The target is a cyclase/dehydrase from Acidiphilium.

Target sequence: MASCRIERRLAIPVAAAYDLIADIESYPRFVPFWLSATILERTARRMTVRQAVSIMGLRMDFVSAATLDPPHRIAIRSASHPFRDFALSWSLREMRPAATLIRAELAVEFDSRPLDAMASRLVPVLLWRVVAAFEREARGRAAHPARR

Starting binder sequence: SREERLNAKQPLRLASGELIEISARQILEAGGVFIAVVRDGASTKTAEFKRASAILDAVKLDPDAMRLLDN

Predicted complex (target, then binder):
Amino acid sequence: MASCRIERRLAIPVAAAYDLIADIESYPRFVPFWLSATILERTARRMTVRQAVSIMGLRMDFVSAATLDPPHRIAIRSASHPFRDFALSWSLREMRPAATLIRAELAVEFDSRPLDAMASRLVPVLLWRVVAAFEREARGRAAHPARR
Amino acid sequence: SREERLNAKQPLRLASGELIEISARQILEAGGVFIAVVRDGASTKTAEFKRASAILDAVKLDPDAMRLLDN
Repeated sequence: MASCRIERRLAIPVAAAYDLIADIESYPRFVPFWLSATILERTARRMTVRQAVSIMGLRMDFVSAATLDPPHRIAIRSASHPFRDFALSWSLREMRPAATLIRAELAVEFDSRPLDAMASRLVPVLLWRVVAAFEREARGRAAHPARR
Repeated sequence: SREERLNAKQPLRLASGELIEISARQILEAGGVFIAVVRDGASTKTAEFKRASAILDAVKLDPDAMRLLDN
């Protein structure tokens, strides 16, 4: 089992940061590793997503379920192969009108011992790159509001 | 350029006490060694795996090294 927590400041309002993180179908355009993401079902409080990622040539396809609490929290879980348990939560807090503190907390257990043994060393690197991509995208949006 | 940012190096101290120069590219390459073990069944007893492991262990403890991955 691997766990990691990363905090990062985004230079956009909390509602915009929430919308950025919740727009999972956009991830293949700017988040590393994402190959595709399709929302299968969505309500005001829940979302089911089919996605594919590639981590240095290792492809993983999985379905996740998200609980949505705009604009402050998104909790994502998966128990489909390759995960025995995947839990990622985003907590968002306004620091000032155009600055949001985001906290990503990830806990992952894979359904194979070799994958799980590897994860404690790789997961921090992978999550860091994902969070950095959100910061970069947020900065670009703050500088050029017409760009999406 | 992105190529220049990926190759920019800074000091990283390994748990052994060894001081090396490390770039974002080299950190990602160390991650690739781990992926090869999972994907291809490669041995974890090789010097290559042990060094990749030492790099990743040191990087996660070093905020400046982690910031190399911002790019």

All structures and binding effects described here were computed rather than measured, so they are only predictions.

## Variant 1: Met66Glu

Within the binder, the Met66Glu change sharply decreased predicted affinity compared with the starting design, the initial reference. Met66, in helix 4, had rested against the target's Trp128 and hydrogen-bonded to it through the backbone. The variant could not be placed reliably, perhaps because a carboxylate suited this aromatic surface poorly.

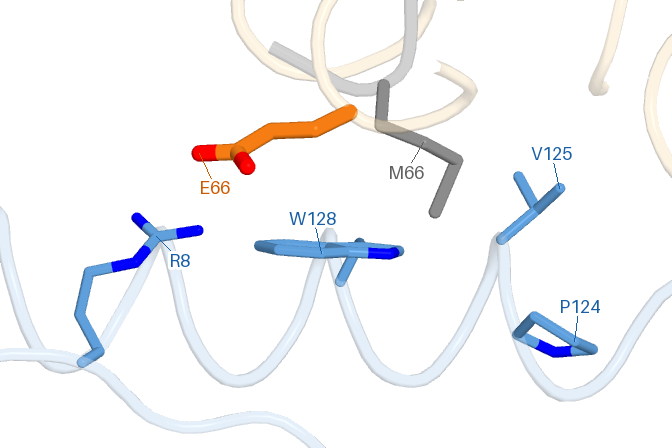
Met66Glu near target Arg8, Pro124, Val125 and Trp128, with the old side chain gray, the new one orange and target residues blue. The close-ups each come from a single predicted structure, whose polar contacts are dashed; the description keeps to bonds found in a majority of the models.

## Variant 2: Arg67Met

In terms of predicted binding, Arg67Met was a step backward from the reference. Both side chains at this helix 4 position lay against the target's Trp128, so the contacts did not explain the loss. Arginine's charge may have interacted favorably with the indole ring.

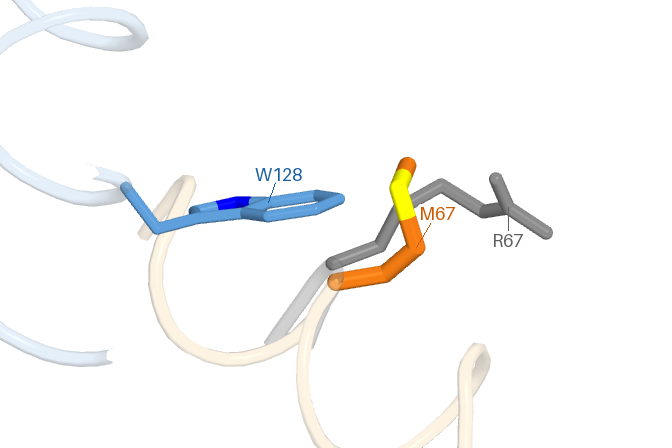
Arg67Met beside target Trp128.

## Variant 3: Leu56Gly

Leu56Gly greatly weakened modelled binding. The binder's Leu56, in helix 3, had leaned on the target's Arg121, and the variant had no dependable pose. Glycine removed the side chain and may also have loosened the helix.

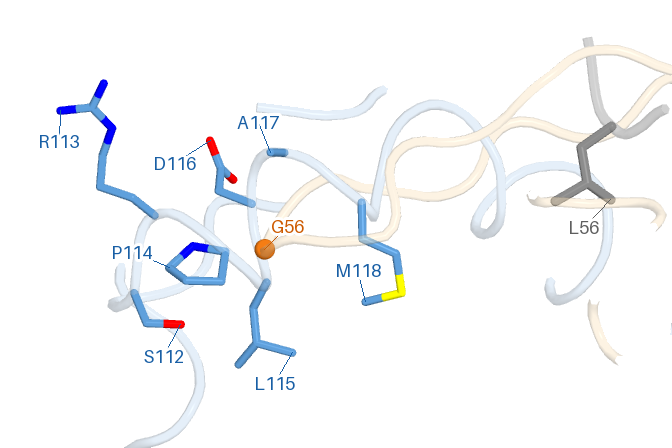
Leu56Gly overlaid on the reference pose, with target residues Ser112 through Met118.

## Variant 4: Asp70Glu

The Asp70Glu change in helix 4 greatly reduced predicted affinity. Glutamate kept the salt bridge to target Arg8 and the backbone hydrogen bond to Arg136, but lost the hydrogen bond to Trp128. The binder's Arg39 also lost its bond to the backbone of target Met56. Aspartate's shorter reach apparently fitted better.

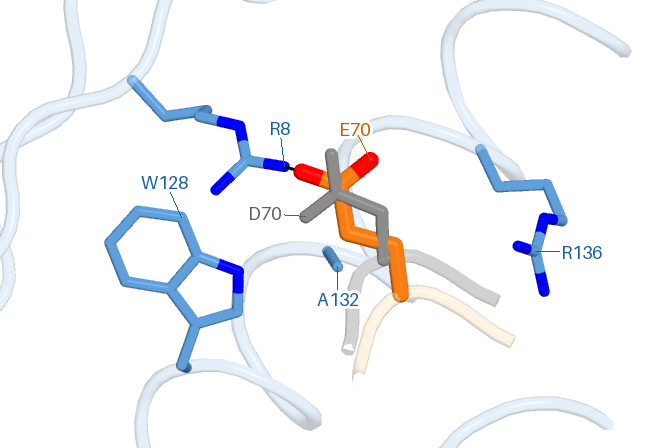
Asp70Glu among target Arg8, Trp128, Ala132 and Arg136.

## Variant 5: Leu56Thr

For predicted binding, Leu56Thr was a long step back from the reference. As with glycine, leucine's contact with target Arg121 gave way to an uncertain pose. Both results suggested a need for a sizable nonpolar side chain that favors a helix.

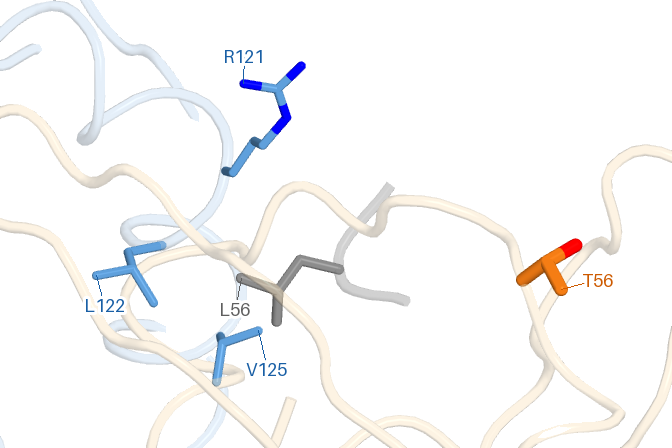
Leu56Thr overlaid on the reference pose, near target Arg121, Leu122 and Val125.

## Variant 6: Ser53Ala

The predicted consequence of Ser53Ala was stronger binding, and this variant became the reference. Serine, in helix 3, had both touched and hydrogen-bonded to target Arg121, whereas alanine only touched it. The bond was evidently dispensable, and alanine may have steadied the helix.

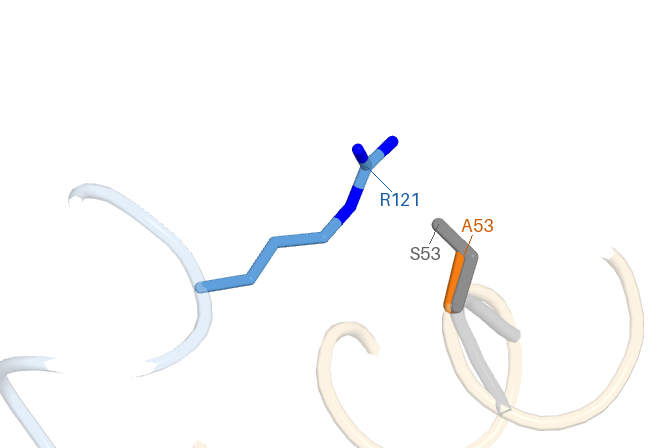
Ser53Ala beside target Arg121.

## Variant 7: Ile35Lys

Within the binder, Ile35Lys steeply lowered predicted affinity. Ile35, in helix 2, had nestled against the target's Ile55, Met56 and Leu58. With lysine, no reliable placement emerged, probably because of the cost of burying a charge in that hydrophobic patch.

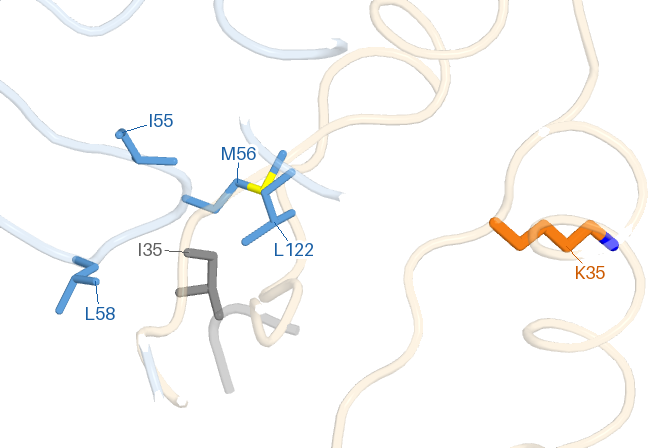
Ile35Lys overlaid on the reference pose, near target Ile55, Met56, Leu58 and Leu122.

## Variant 8: Gly31Met

In terms of modelled binding, Gly31Met was an improvement and became the new reference. Glycine, in helix 2, had only grazed target Met56 and Leu122. Methionine pressed against both and reached Val125 and Leu126, apparently filling a hydrophobic gap. Elsewhere, the binder's Met66 gained contact with target Val125, while its Val37 lost touch with target Met118.

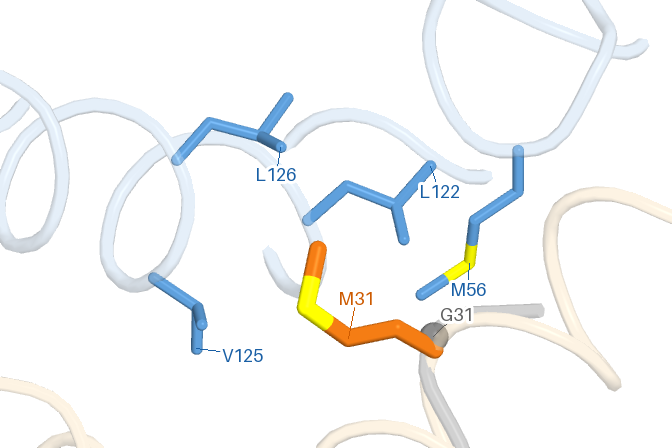
Gly31Met among target Met56, Leu122, Val125 and Leu126.

## Variant 9: Met66Phe

Met66Phe left predicted binding much weaker. Phenylalanine kept methionine's contacts with target Val125 and Trp128 and added Pro124, but the binder's neighboring Arg67 came away from Trp128. The rigid ring may have fitted less well than a flexible chain.

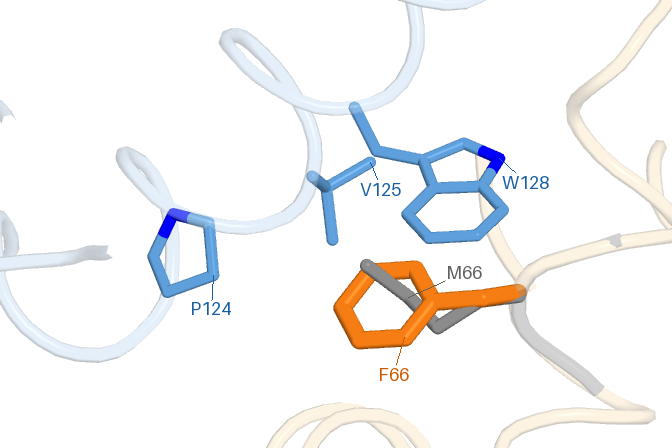
Met66Phe against target Pro124, Val125 and Trp128.

## Variant 10: Ile35Leu

The Ile35Leu change decreased the binder's computed affinity. Leucine still met target Ile55 and Met56 but no longer reached Leu58. Alongside the lysine result, this suggested that the site required both nonpolar character and a particular shape.

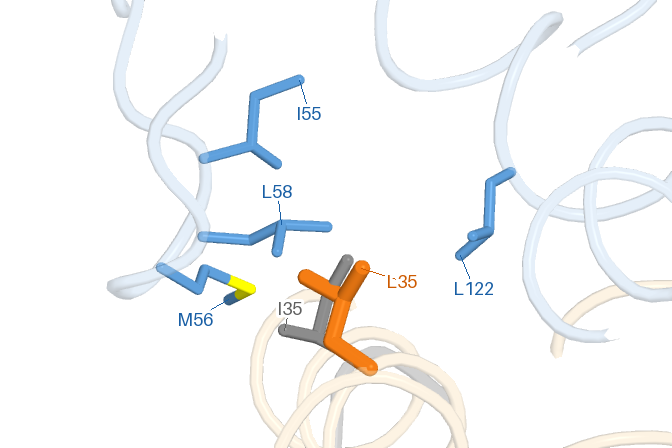
Ile35Leu with target Ile55, Met56, Leu58 and Leu122.

## Variant 11: Phe34Asp

Phe34Asp fell behind the reference in predicted binding. Phenylalanine, in helix 2, had covered target Met118, Arg121 and Leu122. Aspartate made no consistent contact, and the binder adopted a different pose. Despite the nearby arginine, this site seemed to call for a hydrophobic side chain.

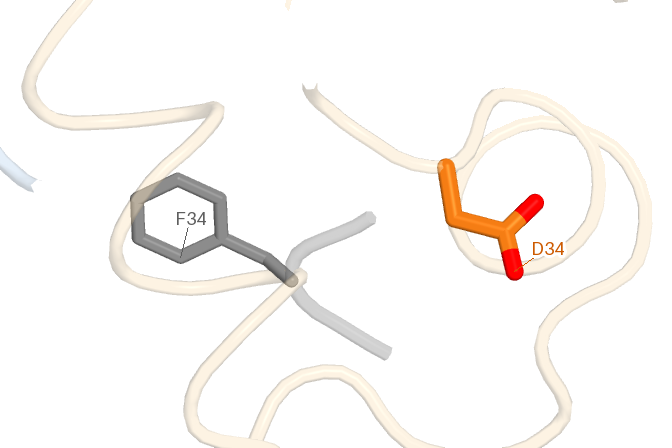
Phe34Asp with the earlier binder overlaid on the new pose, and no target residue close enough to draw.

## Variant 12: Lys60Phe

The modelled consequence of Lys60Phe was far weaker binding. Phenylalanine preserved this helix 3 position's contact with target Pro124 but could not replace lysine's hydrogen bond to the Ser120 backbone, a likely cause of the loss. The binder's Met66 also left target Val125, and its Arg2 approached the like-charged target Arg129.

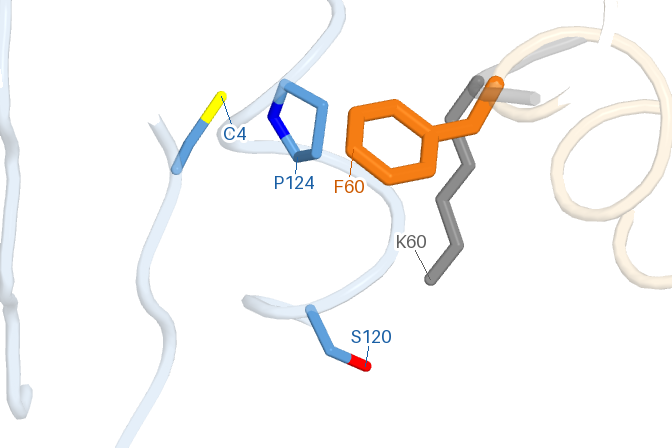
Lys60Phe near target Cys4, Ser120 and Pro124.

## Variant 13: Pro63Asp

Within the binder, Pro63Asp cut predicted affinity substantially. Proline, in helix 4, had only brushed target Trp128, while aspartate made fuller contact. However, the pose shifted: binder Phe34 and Val37 gained contact with target Leu115, while binder Leu28 lost target Arg129, and Met31 lost target Val125 and Leu126. Proline may have helped hold the binder in register.

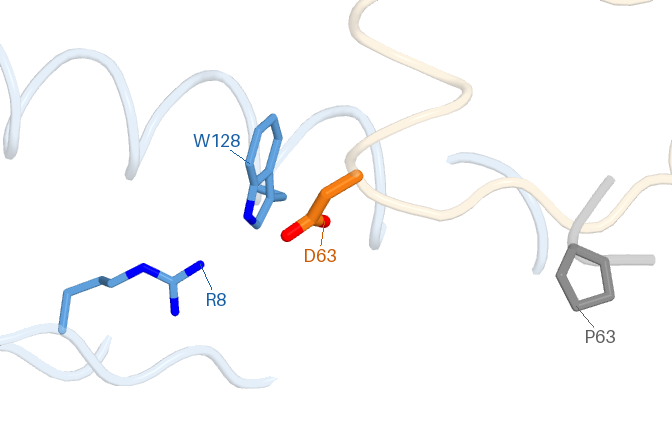
Pro63Asp near target Arg8 and Trp128, with the earlier binder overlaid on the new pose.

## Variant 14: Phe34Leu

For predicted binding, Phe34Leu was a gain over the reference and was carried forward. Leucine retained the contacts with target Met118, Arg121 and Leu122. The binder's Ile35 now also reached target Leu122, and its Val37 regained target Met118. A smaller side chain that remained hydrophobic may have let helix 2 settle closer.

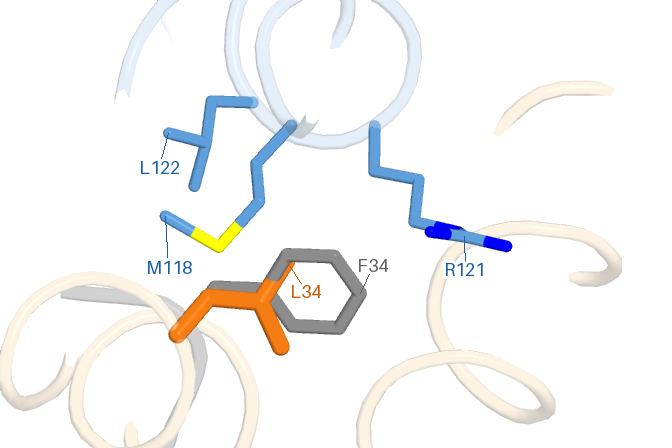
Phe34Leu against target Met118, Arg121 and Leu122.

## Variant 15: Met31Phe

Met31Phe left predicted binding about the same, and methionine was kept. In this reference, Met31 touched target Leu122, Val125 and Leu126. Phenylalanine added Ile55 and Met56, but the binder's Ile35 lost target Met56, possibly offsetting the gain.

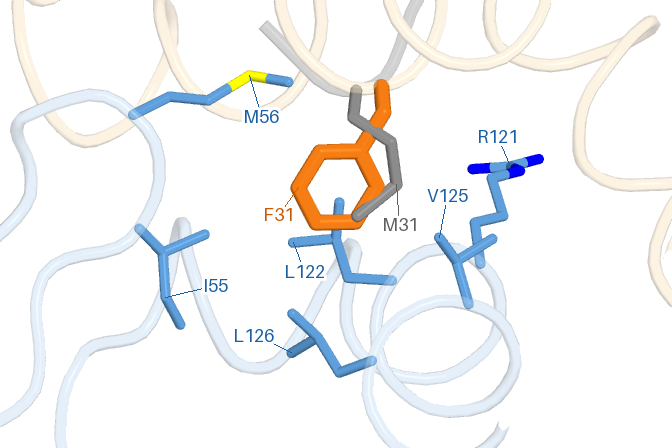
Met31Phe among target Ile55, Met56, Leu122, Val125 and Leu126.

## Variant 16: Met66Tyr

The Met66Tyr change lowered the binder's expected affinity. Tyrosine matched methionine's contacts with target Pro124, Val125 and Trp128, including the backbone hydrogen bond, so these offered no explanation. As with phenylalanine, a stiff ring may have been less accommodating.

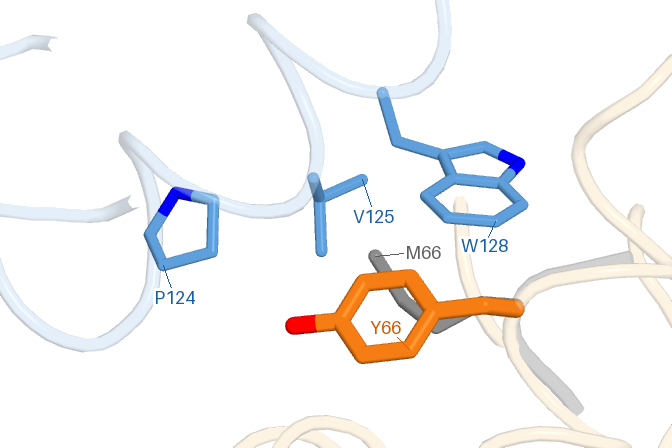
Met66Tyr against target Pro124, Val125 and Trp128.

## Variant 17: Gly32Ala

In terms of predicted binding, Gly32Ala was neither a gain nor a loss, and glycine stayed. Both residues at this helix 2 position only skimmed target Met56, so the added methyl group apparently had little to engage.

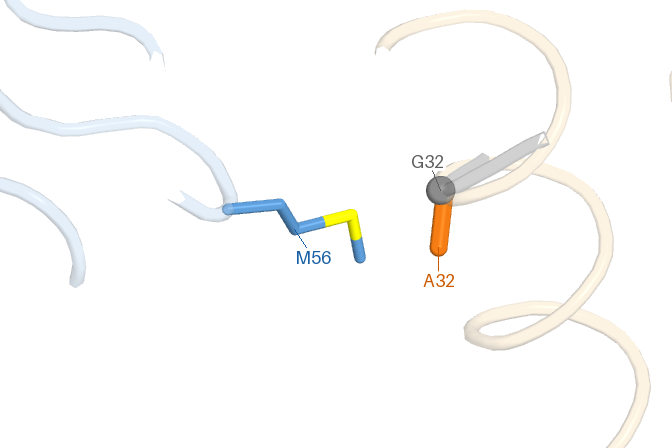
Gly32Ala beside target Met56.

## Final design

The best design was variant 14, combining Ser53Ala, Gly31Met and Phe34Leu. It had a confidently modelled interface and was predicted to bind far better than the starting design.

Final sequence: SREERLNAKQPLRLASGELIEISARQILEAMGVLIAVVRDGASTKTAEFKRAAAILDAVKLDPDAMRLLDN

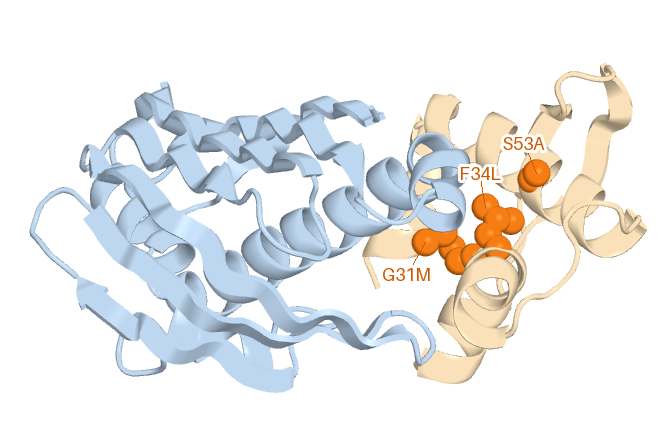
The final complex, with the target pale blue, the binder pale orange and the side chains that differ from the start as orange spheres.

## What the target wants

The predictions favored well-fitted hydrophobic side chains on binder helix 2, facing the target's Ile55, Met56, Leu58 and its helical surface from Met118 to Leu126. Binder position 31 did well with methionine or phenylalanine, 34 with leucine and 35 with isoleucine. Position 32 tolerated glycine or alanine.

On binder helix 3, they favored Ala53 and Leu56 against target Arg121, and Lys60 bonding to the backbone of target Ser120. Binder Asp57 formed a salt bridge with Arg121 but was never varied. On helix 4, the preferred binder residues around target Trp128 were Pro63, Met66, Arg67 and Asp70, the last also pairing with target Arg8.

The predictions disfavored the charges tried at binder positions 34, 35, 63 and 66, aromatic rings at 60 and 66, small residues at 56, and even the conservative Ile35Leu and Asp70Glu changes. Extra contact at the changed residue did not help when neighboring residues lost theirs.